Designing a minibinder against a DinB family protein

A histidine projects from one of the helices of this DinB family protein, at a site it shares with other histidines, aromatic side chains and arginine-bearing loops. This protein is the target, and its partner is an 89-residue helical minibinder. All the structures and binding effects described here, however believable, are computed predictions and have not been measured.

Target sequence: MLSTIEGLVRHKAWANTRLLHAIQQHPAAAEDVELRKMLHHILVSNRFWLLTILGRNFVREDEMQIPSDLATIIERFNEIEHLESEWLSKAELSDLDCTLETRSSRLGIDVSVQQAILQICMHTQGHRAQCATRLRALGGTPPGTDYVLWIKEPRS

Starting binder sequence: SIAEELLADIEAYLEEESDFTDEELDEIRELLEEATEILRELRAAANSGDADESTSLMNDLMELMSKLDKKAEKQGASGNFYEAFLMIL

Modelled complex:
């Protein structure tokens, strides 16, 4: 189970990097406000769950600010991926079953660490597809990000 | 829908657990009515596959949740309405 969760998280990071690179290579997309809003939503939603897993404070007023440029968006995605990689390096199988309480949740649903990670990965994929569609509409070329493509990537 | 139920829970919370004036309650109700309309529009945009419109409406809704959070915070409460919608959007 832990190796499967690691694979999902690392695929997410790989897929995001490919999309961000493709956006960066197409100037109209790199400066597009709607794409930046879509990317920020992915970012802030991932950060909400990740900070909850890490037991760190989520500061709404800071997190809700949409960055003014793509470079800042990319830096924040790199930070997320670093924090996720650090967490994965220390994670034990029993950590996946730990219940997370979102102090602010009005849904009344407690989720496990594993469920929060699944939510991050599935939610990101949905919005990443929207970003890819927007990139294509702007004349760019969306990358292939299927999970099977990541499985076939050479790794050290 | 879960989003409509969440708005109803927010309204009940704000009316029940705070010492708002009648004027402040009217402002809160106006914000909640606006949020309800945005949810209706968001559902329509999602059904038509309009990702740009969906993203714009989602951001508008999240701004409204932040405004409601600020009203709760002025009364010393912790609303966290922004975070609640972040979990489902």
């Amino acid at each position: 189970m832990l190796s499967t969760i690691e694979g999902l998280v690392r695929h997410k990071a790989w897929a995001n990097t490919r999309l961000l690179h493709a956006i960066q290579q197409h100037p109209a997309a790199a400066e597009d406000v709607e794409l930046r809003k879509m990317l920020h939503h992915i970012l802030v939603s991932n950060r909400f769950w990740l900070l909850t897993i890490l037991g760190r404070n989520f500061v709404r007023e800071d997190e809700m600010q949409i960055p003014s440029d793509l470079a800042t968006i990319i830096e924040r995605f790199n930070e997320i991926e670093h924090l996720e990689s650090e967490w994965l390096s220390k994670a034990e199988l029993s950590d996946l079953d730990c219940t997370l309480e979102t102090r602010s949740s009005r849904l009344g649903i407690d989720v496990s660490v594993q469920q929060a990670i699944l939510q991050i990965c599935m939610h990101t994929q949905g919005h990443r597809a929207q970003c890819a569609t927007r990139l294509r509409a702007l004349g760019g070329t969306p990358p292939g990000t299927d999970y099977v493509l990541w499985i076939k990537e050479p790794r050290s | 829908s879960i989003a409509e139920e969440l708005l109803a829970d927010i309204e009940a919370y704000l009316e029940e657990e705070s010492d708002f004036t009648d004027e402040e309650l009217d402002e809160i109700r106006e914000l909640l009515e606006e949020a309800t309309e945005i949810l209706r529009e968001l559902r329509a945009a999602a059904n038509s596959g309009d990702a740009d419109e969906s993203t714009s409406l989602m951001n508008d809704l999240m701004e409204l949740m932040s405004k409601l959070d600020k009203k709760a915070e002025k009364q010393g409460a912790s609303g966290n309405f922004y975070e609640a919608f972040l979990m489902i959007l």

The binder meets the target mainly through its third and fourth helices and its chain end, with some help from the first helix. Every swap is made in the binder, and each round is compared with the best design so far, initially the starting design.

Round 1. Would the binder bind better or worse after Tyr13Trp, in its first helix?

Result: Worse, according to the prediction. Tyr13 rests against the target's Arg106, whereas tryptophan only grazes it. Aromatic rings often lie well against arginine, but the larger double ring may fit this spot poorly. New contacts elsewhere, including binder Phe81 against the same arginine, do not make up the difference, and tyrosine stays.

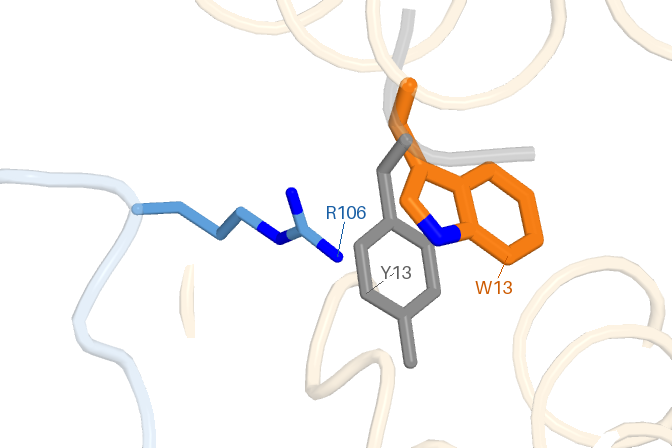
Tyr13Trp beside the target's Arg106, with the old side chain in gray, the new one in orange and target residues in blue. Each close-up shows one of several predicted models, with close polar atoms joined by dashes; only those that persist from model to model count as bonds in the text.

Round 2. Is Tyr13Phe together with Met87Phe, in the fourth helix, an upgrade over the best design so far?

Result: No, it is a large predicted downgrade. Phe13 keeps the contact with the target's Arg106. Met87 nestles among the target's Phe48, Trp49, Thr102 and Leu107, but Phe87 keeps only Trp49 and Leu107, and binder Ile88 loses Leu107. A rigid ring may suit this hollow less than flexible methionine does, though the paired swaps cannot be judged separately. Both are dropped.

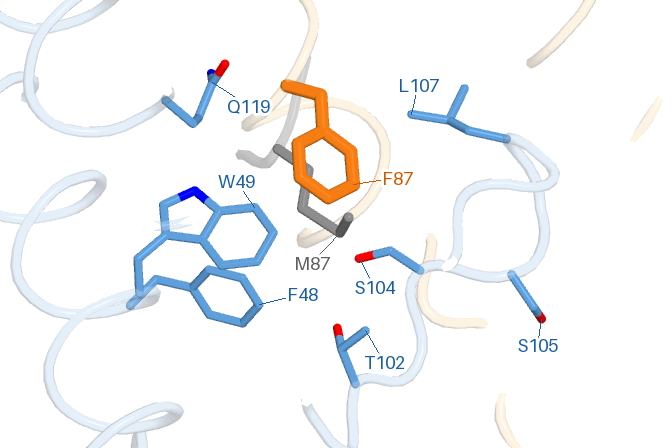
Met87Phe with the target's Phe48, Trp49, Thr102, Leu107 and nearby residues.

Round 3. Should Phe81Val, in the fourth helix, be considered a downgrade?

Result: Yes, a large one in the model. Phe81 only brushes the target's Arg106, and valine makes no lasting contact. Farther away, binder Ala51, Asp52 and Ser66 lose contacts, while Asn59 gains hydrogen bonds to the target's Glu34. So faint an original contact hardly explains the drop; the ring may instead help hold the binder's own helices in position. Phe81 is kept.

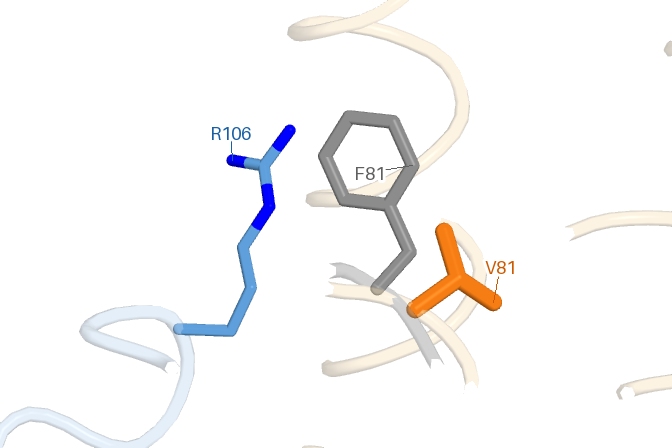
Phe81Val near the target's Arg106.

Round 4. Would binding be better or worse after Leu86Ala, also in the fourth helix?

Result: Far worse, the prediction says. Leu86 sits against the target's Val44, Ser45, Phe48 and Phe58, a mostly nonpolar patch well suited to leucine. With alanine, the binder cannot be placed reliably on the target. A lone methyl group probably leaves too much of that patch uncovered, and leucine remains.

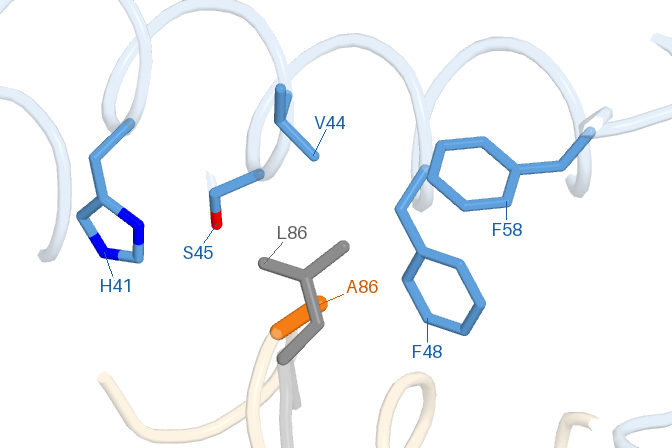
Leu86Ala with the target's His41, Val44, Ser45, Phe48 and Phe58.

Round 5. Is Met58Lys, in the third helix, an upgrade for binding?

Result: No, it is predicted to be a sideways move. Met58 leans on the target's His41, while lysine leaves it and just reaches the target's His127. Elsewhere, binder Glu16 gains a salt bridge to the target's Arg106 and binder Phe81 settles against the target's Leu107. Binder Leu6 loses that arginine, and Met87 and Ile88 lose that leucine. The gains and losses may roughly cancel, and the swap is not adopted.

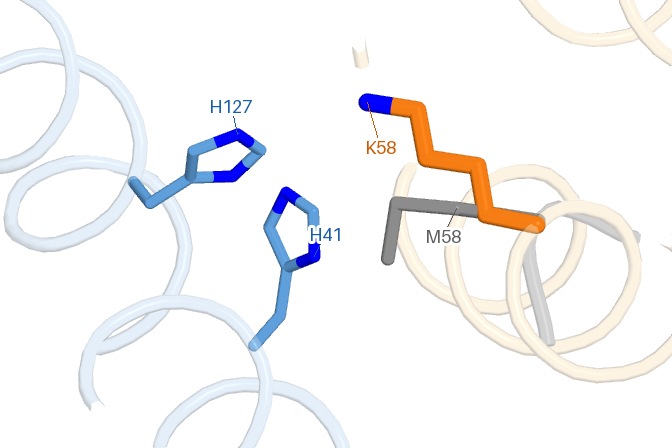
Met58Lys with the target's His41 and His127.

Round 6. We would like to know whether Glu63Ile with Lys70Tyr, both in the third helix, counts as a downgrade.

Result: No, the modelled move is essentially lateral. Glu63 only skims the target's Met64, and isoleucine finds no steady partner. Lys70 lightly touches the target's Arg60 and Glu61, and tyrosine just as lightly touches Arg60. Both positions seem too peripheral for these swaps to matter much, and neither is carried forward.

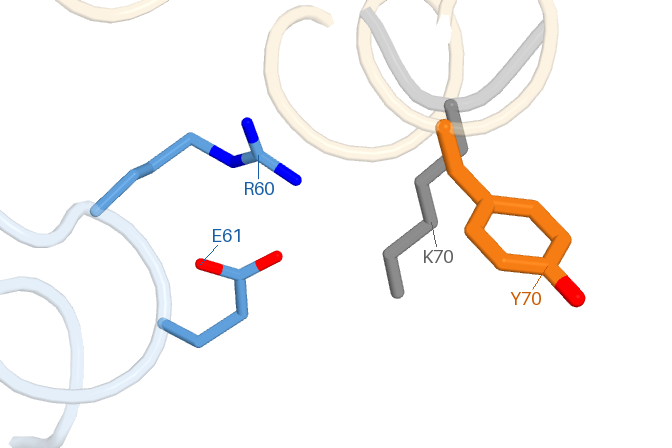
Lys70Tyr near the target's Arg60 and Glu61.

Round 7. Would the binder bind better or worse after Tyr82Arg, in the fourth helix?

Result: Far worse, as computed. Tyr82 lies against the target's Phe58, Arg60 and Met64, and with arginine no dependable arrangement of the complex emerges. The swap removes a ring that suits all of these neighbors and would bring a positive charge near Arg60. Either could be responsible, and tyrosine stays.

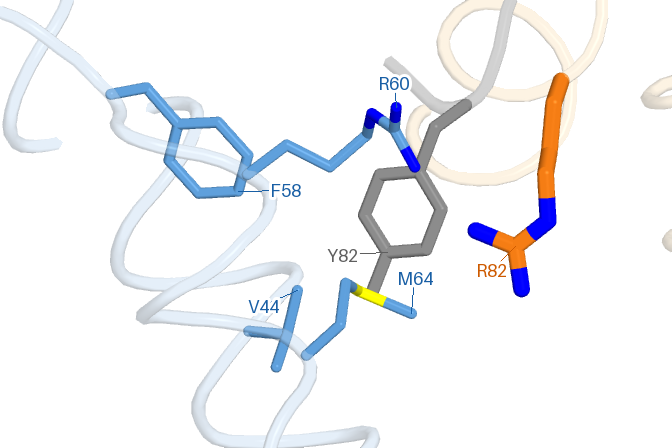
Tyr82Arg with the target's Val44, Phe58, Arg60 and Met64.

Round 8. Is Phe81Glu an upgrade over the best design so far?

Result: No, a steep downgrade is predicted. Glutamate might seem a natural partner for the target's Arg106, which Phe81 grazes, but the model cannot settle on a convincing placement for this variant. With both valine and glutamate faring badly, the position appears to need a large nonpolar side chain, perhaps for the binder's own fold. Phe81 remains.

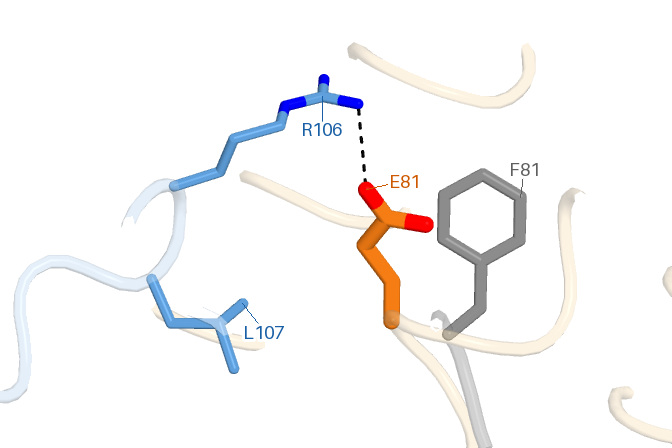
Phe81Glu near the target's Arg106 and Leu107.

Round 9. Should the Met58Arg variant be considered a downgrade?

Result: No, it is a predicted upgrade. Arginine keeps methionine's packing against the target's His41 and adds a hydrogen bond to it. The shifts around the target's Arg106 and Leu107, including the salt bridge from binder Glu16, match those seen with lysine, which brought no gain. That points to the hold on His41 as the likely advantage, since arginine offers both length and a flat, hydrogen-bonding tip. Binder Asp52 also ends up near the like-charged Glu34 of the target. Met58Arg joins the best design so far.

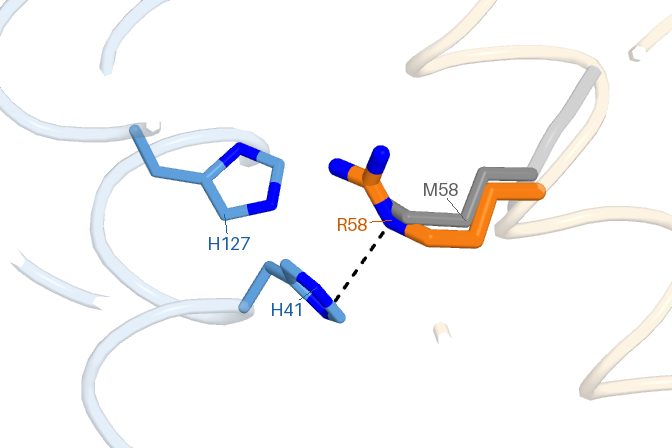
Met58Arg with the target's His41 and His127.

Round 10. Would binding be better or worse after Leu6Met in the first helix and Thr55Trp in the third?

Result: Far worse, by the prediction. Position 6 only brushes the target's Leu107 with either side chain. Thr55 fits against the target's Lys37 and Met38, whereas tryptophan gives up Lys37 and spreads over Met38, His41, His127 and Gln130. Binder Ala51 loses its own contact with Gln130. The bulky ring may crowd the region, although Leu6Met cannot be ruled out as a cause. Both swaps are discarded.

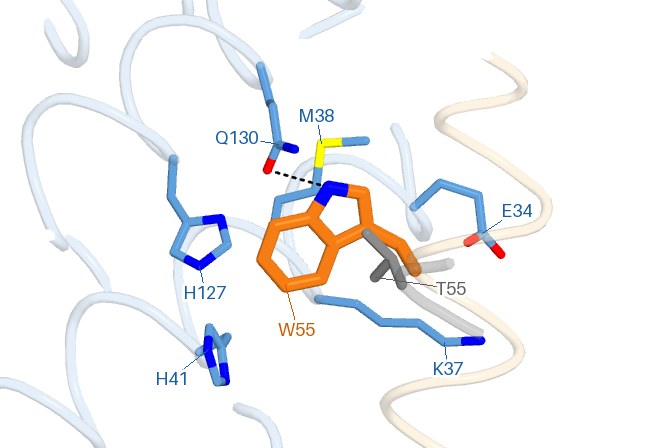
Thr55Trp among the target's Lys37, Met38, His41, His127, Gln130 and Glu34.

Round 11. Is Glu83Leu in the fourth helix, with Leu89Val at the chain end, an upgrade?

Result: No, it is a large computed downgrade. Leu83 lies against the target's Phe48 and Phe58 just as glutamate does, and Val89 keeps the backbone hydrogen bonds to the target's His41 and His123. Binder Glu16 loses its salt bridge, but the contacts at the swapped positions do not explain the drop or show which swap causes it. Neither is kept.

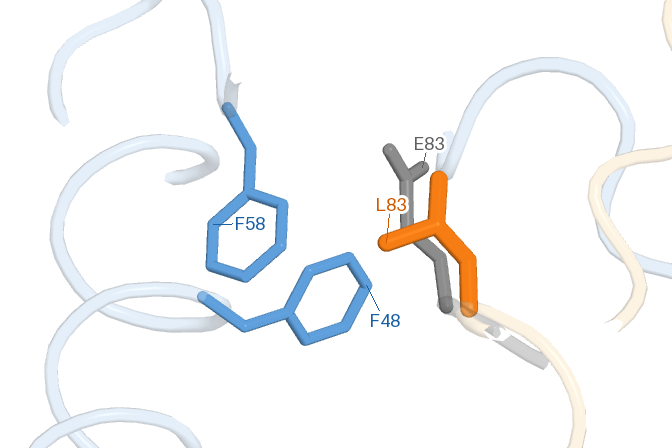
Glu83Leu with the target's Phe48 and Phe58.

Round 12. We would like to know whether Ile10Phe, in the first helix, combined with Met87Phe is a downgrade.

Result: Yes, and the predicted loss is large. Phe10 presses on the target's Leu107, which isoleucine barely reaches. Phe87 keeps the target's Phe48, Trp49 and Ile109, trades Thr102 for Ser104 and adds a backbone hydrogen bond to Gln119. Meanwhile binder Glu16 loses its salt bridge and Ala51 loses its contact. Met87Phe has now appeared in two poorly faring pairs, which casts suspicion on it without isolating it. The pair is dropped.

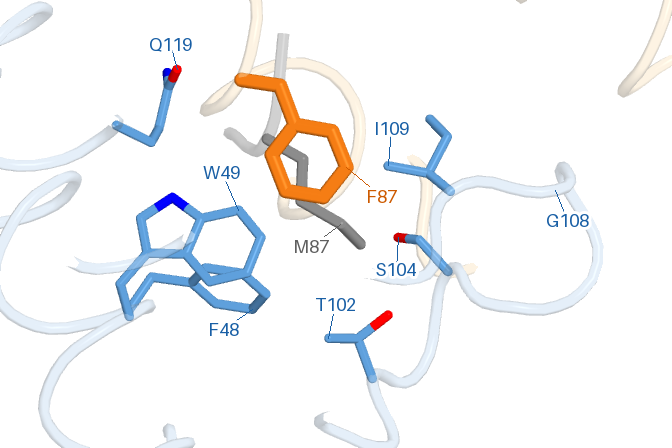
Met87Phe with the target's Phe48, Trp49, Thr102, Ser104, Ile109, Gln119 and Gly108.

Round 13. Would the binder bind better or worse after Asp52Val and Ser56Asn, both in the third helix?

Result: Better, in the model. Asp52 forms a salt bridge with the target's Arg134 but also sits close to the target's negative Glu34. Valine gives up the bridge, removes the like-charge pairing and packs against both residues. Ser56 has no steady partner, while the longer asparagine hydrogen-bonds to the target's Glu34 and Lys37. Neutral side chains may suit this patch of mixed charges, though the credit cannot be divided between the swaps. Both are carried forward.

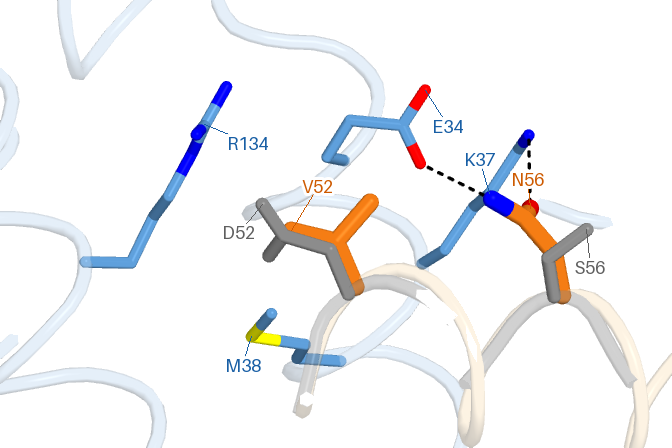
Asp52Val and Ser56Asn with the target's Glu34, Lys37, Met38 and Arg134.

Round 14. Is Tyr13Leu an upgrade over the best design so far?

Result: No, the prediction makes it a sideways move. Leucine keeps tyrosine's contact with the target's Arg106 and also reaches the target's Leu107. An aromatic ring therefore seems unnecessary here, and given the tryptophan result, a close fit may matter more. Tyr13 is retained.

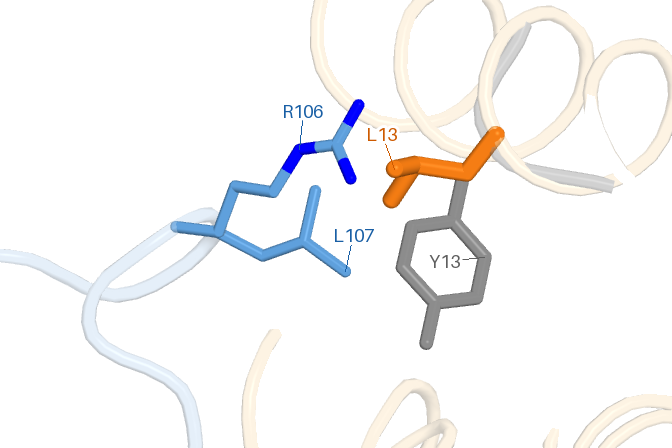
Tyr13Leu with the target's Arg106 and Leu107.

Round 15. Should Ala12Glu, in the first helix, be considered a downgrade?

Result: No, binding is expected to be much the same. Neither side chain makes steady contact with the target, which probably explains why the added charge is tolerated. Binder Phe81 and Met87 lose contacts with the target's Leu107 and Gly108, respectively, at no evident cost. The swap is not kept.

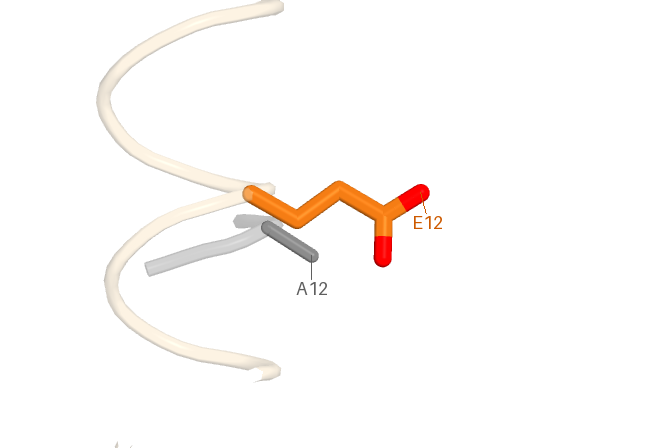
Ala12Glu, with no target residue close enough to be drawn.

The best design overall comes from round 13 and carries Asp52Val, Ser56Asn and Met58Arg. It is predicted to bind far better than the starting design, with a confidently modelled interface.

Final binder sequence: SIAEELLADIEAYLEEESDFTDEELDEIRELLEEATEILRELRAAANSGDAVESTNLRNDLMELMSKLDKKAEKQGASGNFYEAFLMIL

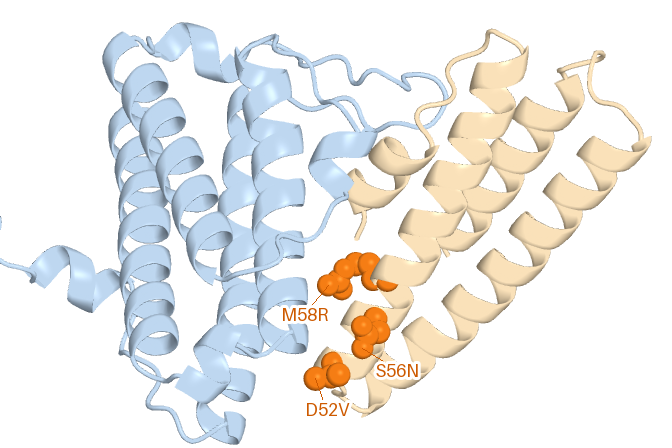
The whole final complex, with the target in pale blue, the binder in pale orange and the side chains that differ from the start as orange spheres.

For this target, the predictions favor a largely nonpolar anchor on the binder's fourth helix: leucine at 86 against the target's Val44, Phe48 and Phe58, tyrosine at 82 against its Phe58, Arg60 and Met64, and probably methionine at 87 beside its Trp49. Position 81 appears to need a bulky nonpolar side chain despite its modest contact.

Around that anchor, they favor arginine at binder position 58 to pack against and hydrogen-bond with the target's His41, and valine at 52 paired with asparagine at 56 for the charged patch of Glu34, Lys37 and Arg134. The best model also retains salt bridges from binder Glu16 to the target's Arg106 and from Asp69 and Glu73 to its Arg60, plus backbone hydrogen bonds from Leu89 to its histidines. Binder position 13 accepts tyrosine or leucine, while 12, 63 and 70 seem to offer little.

The predictions argue against shrinking Leu86, placing arginine at 82, putting a small or charged side chain at 81, or enlarging 13 to tryptophan. Phenylalanine at 87, tryptophan at 55 and the Glu83Leu and Leu89Val combination also call for caution, although the evidence comes only from paired swaps.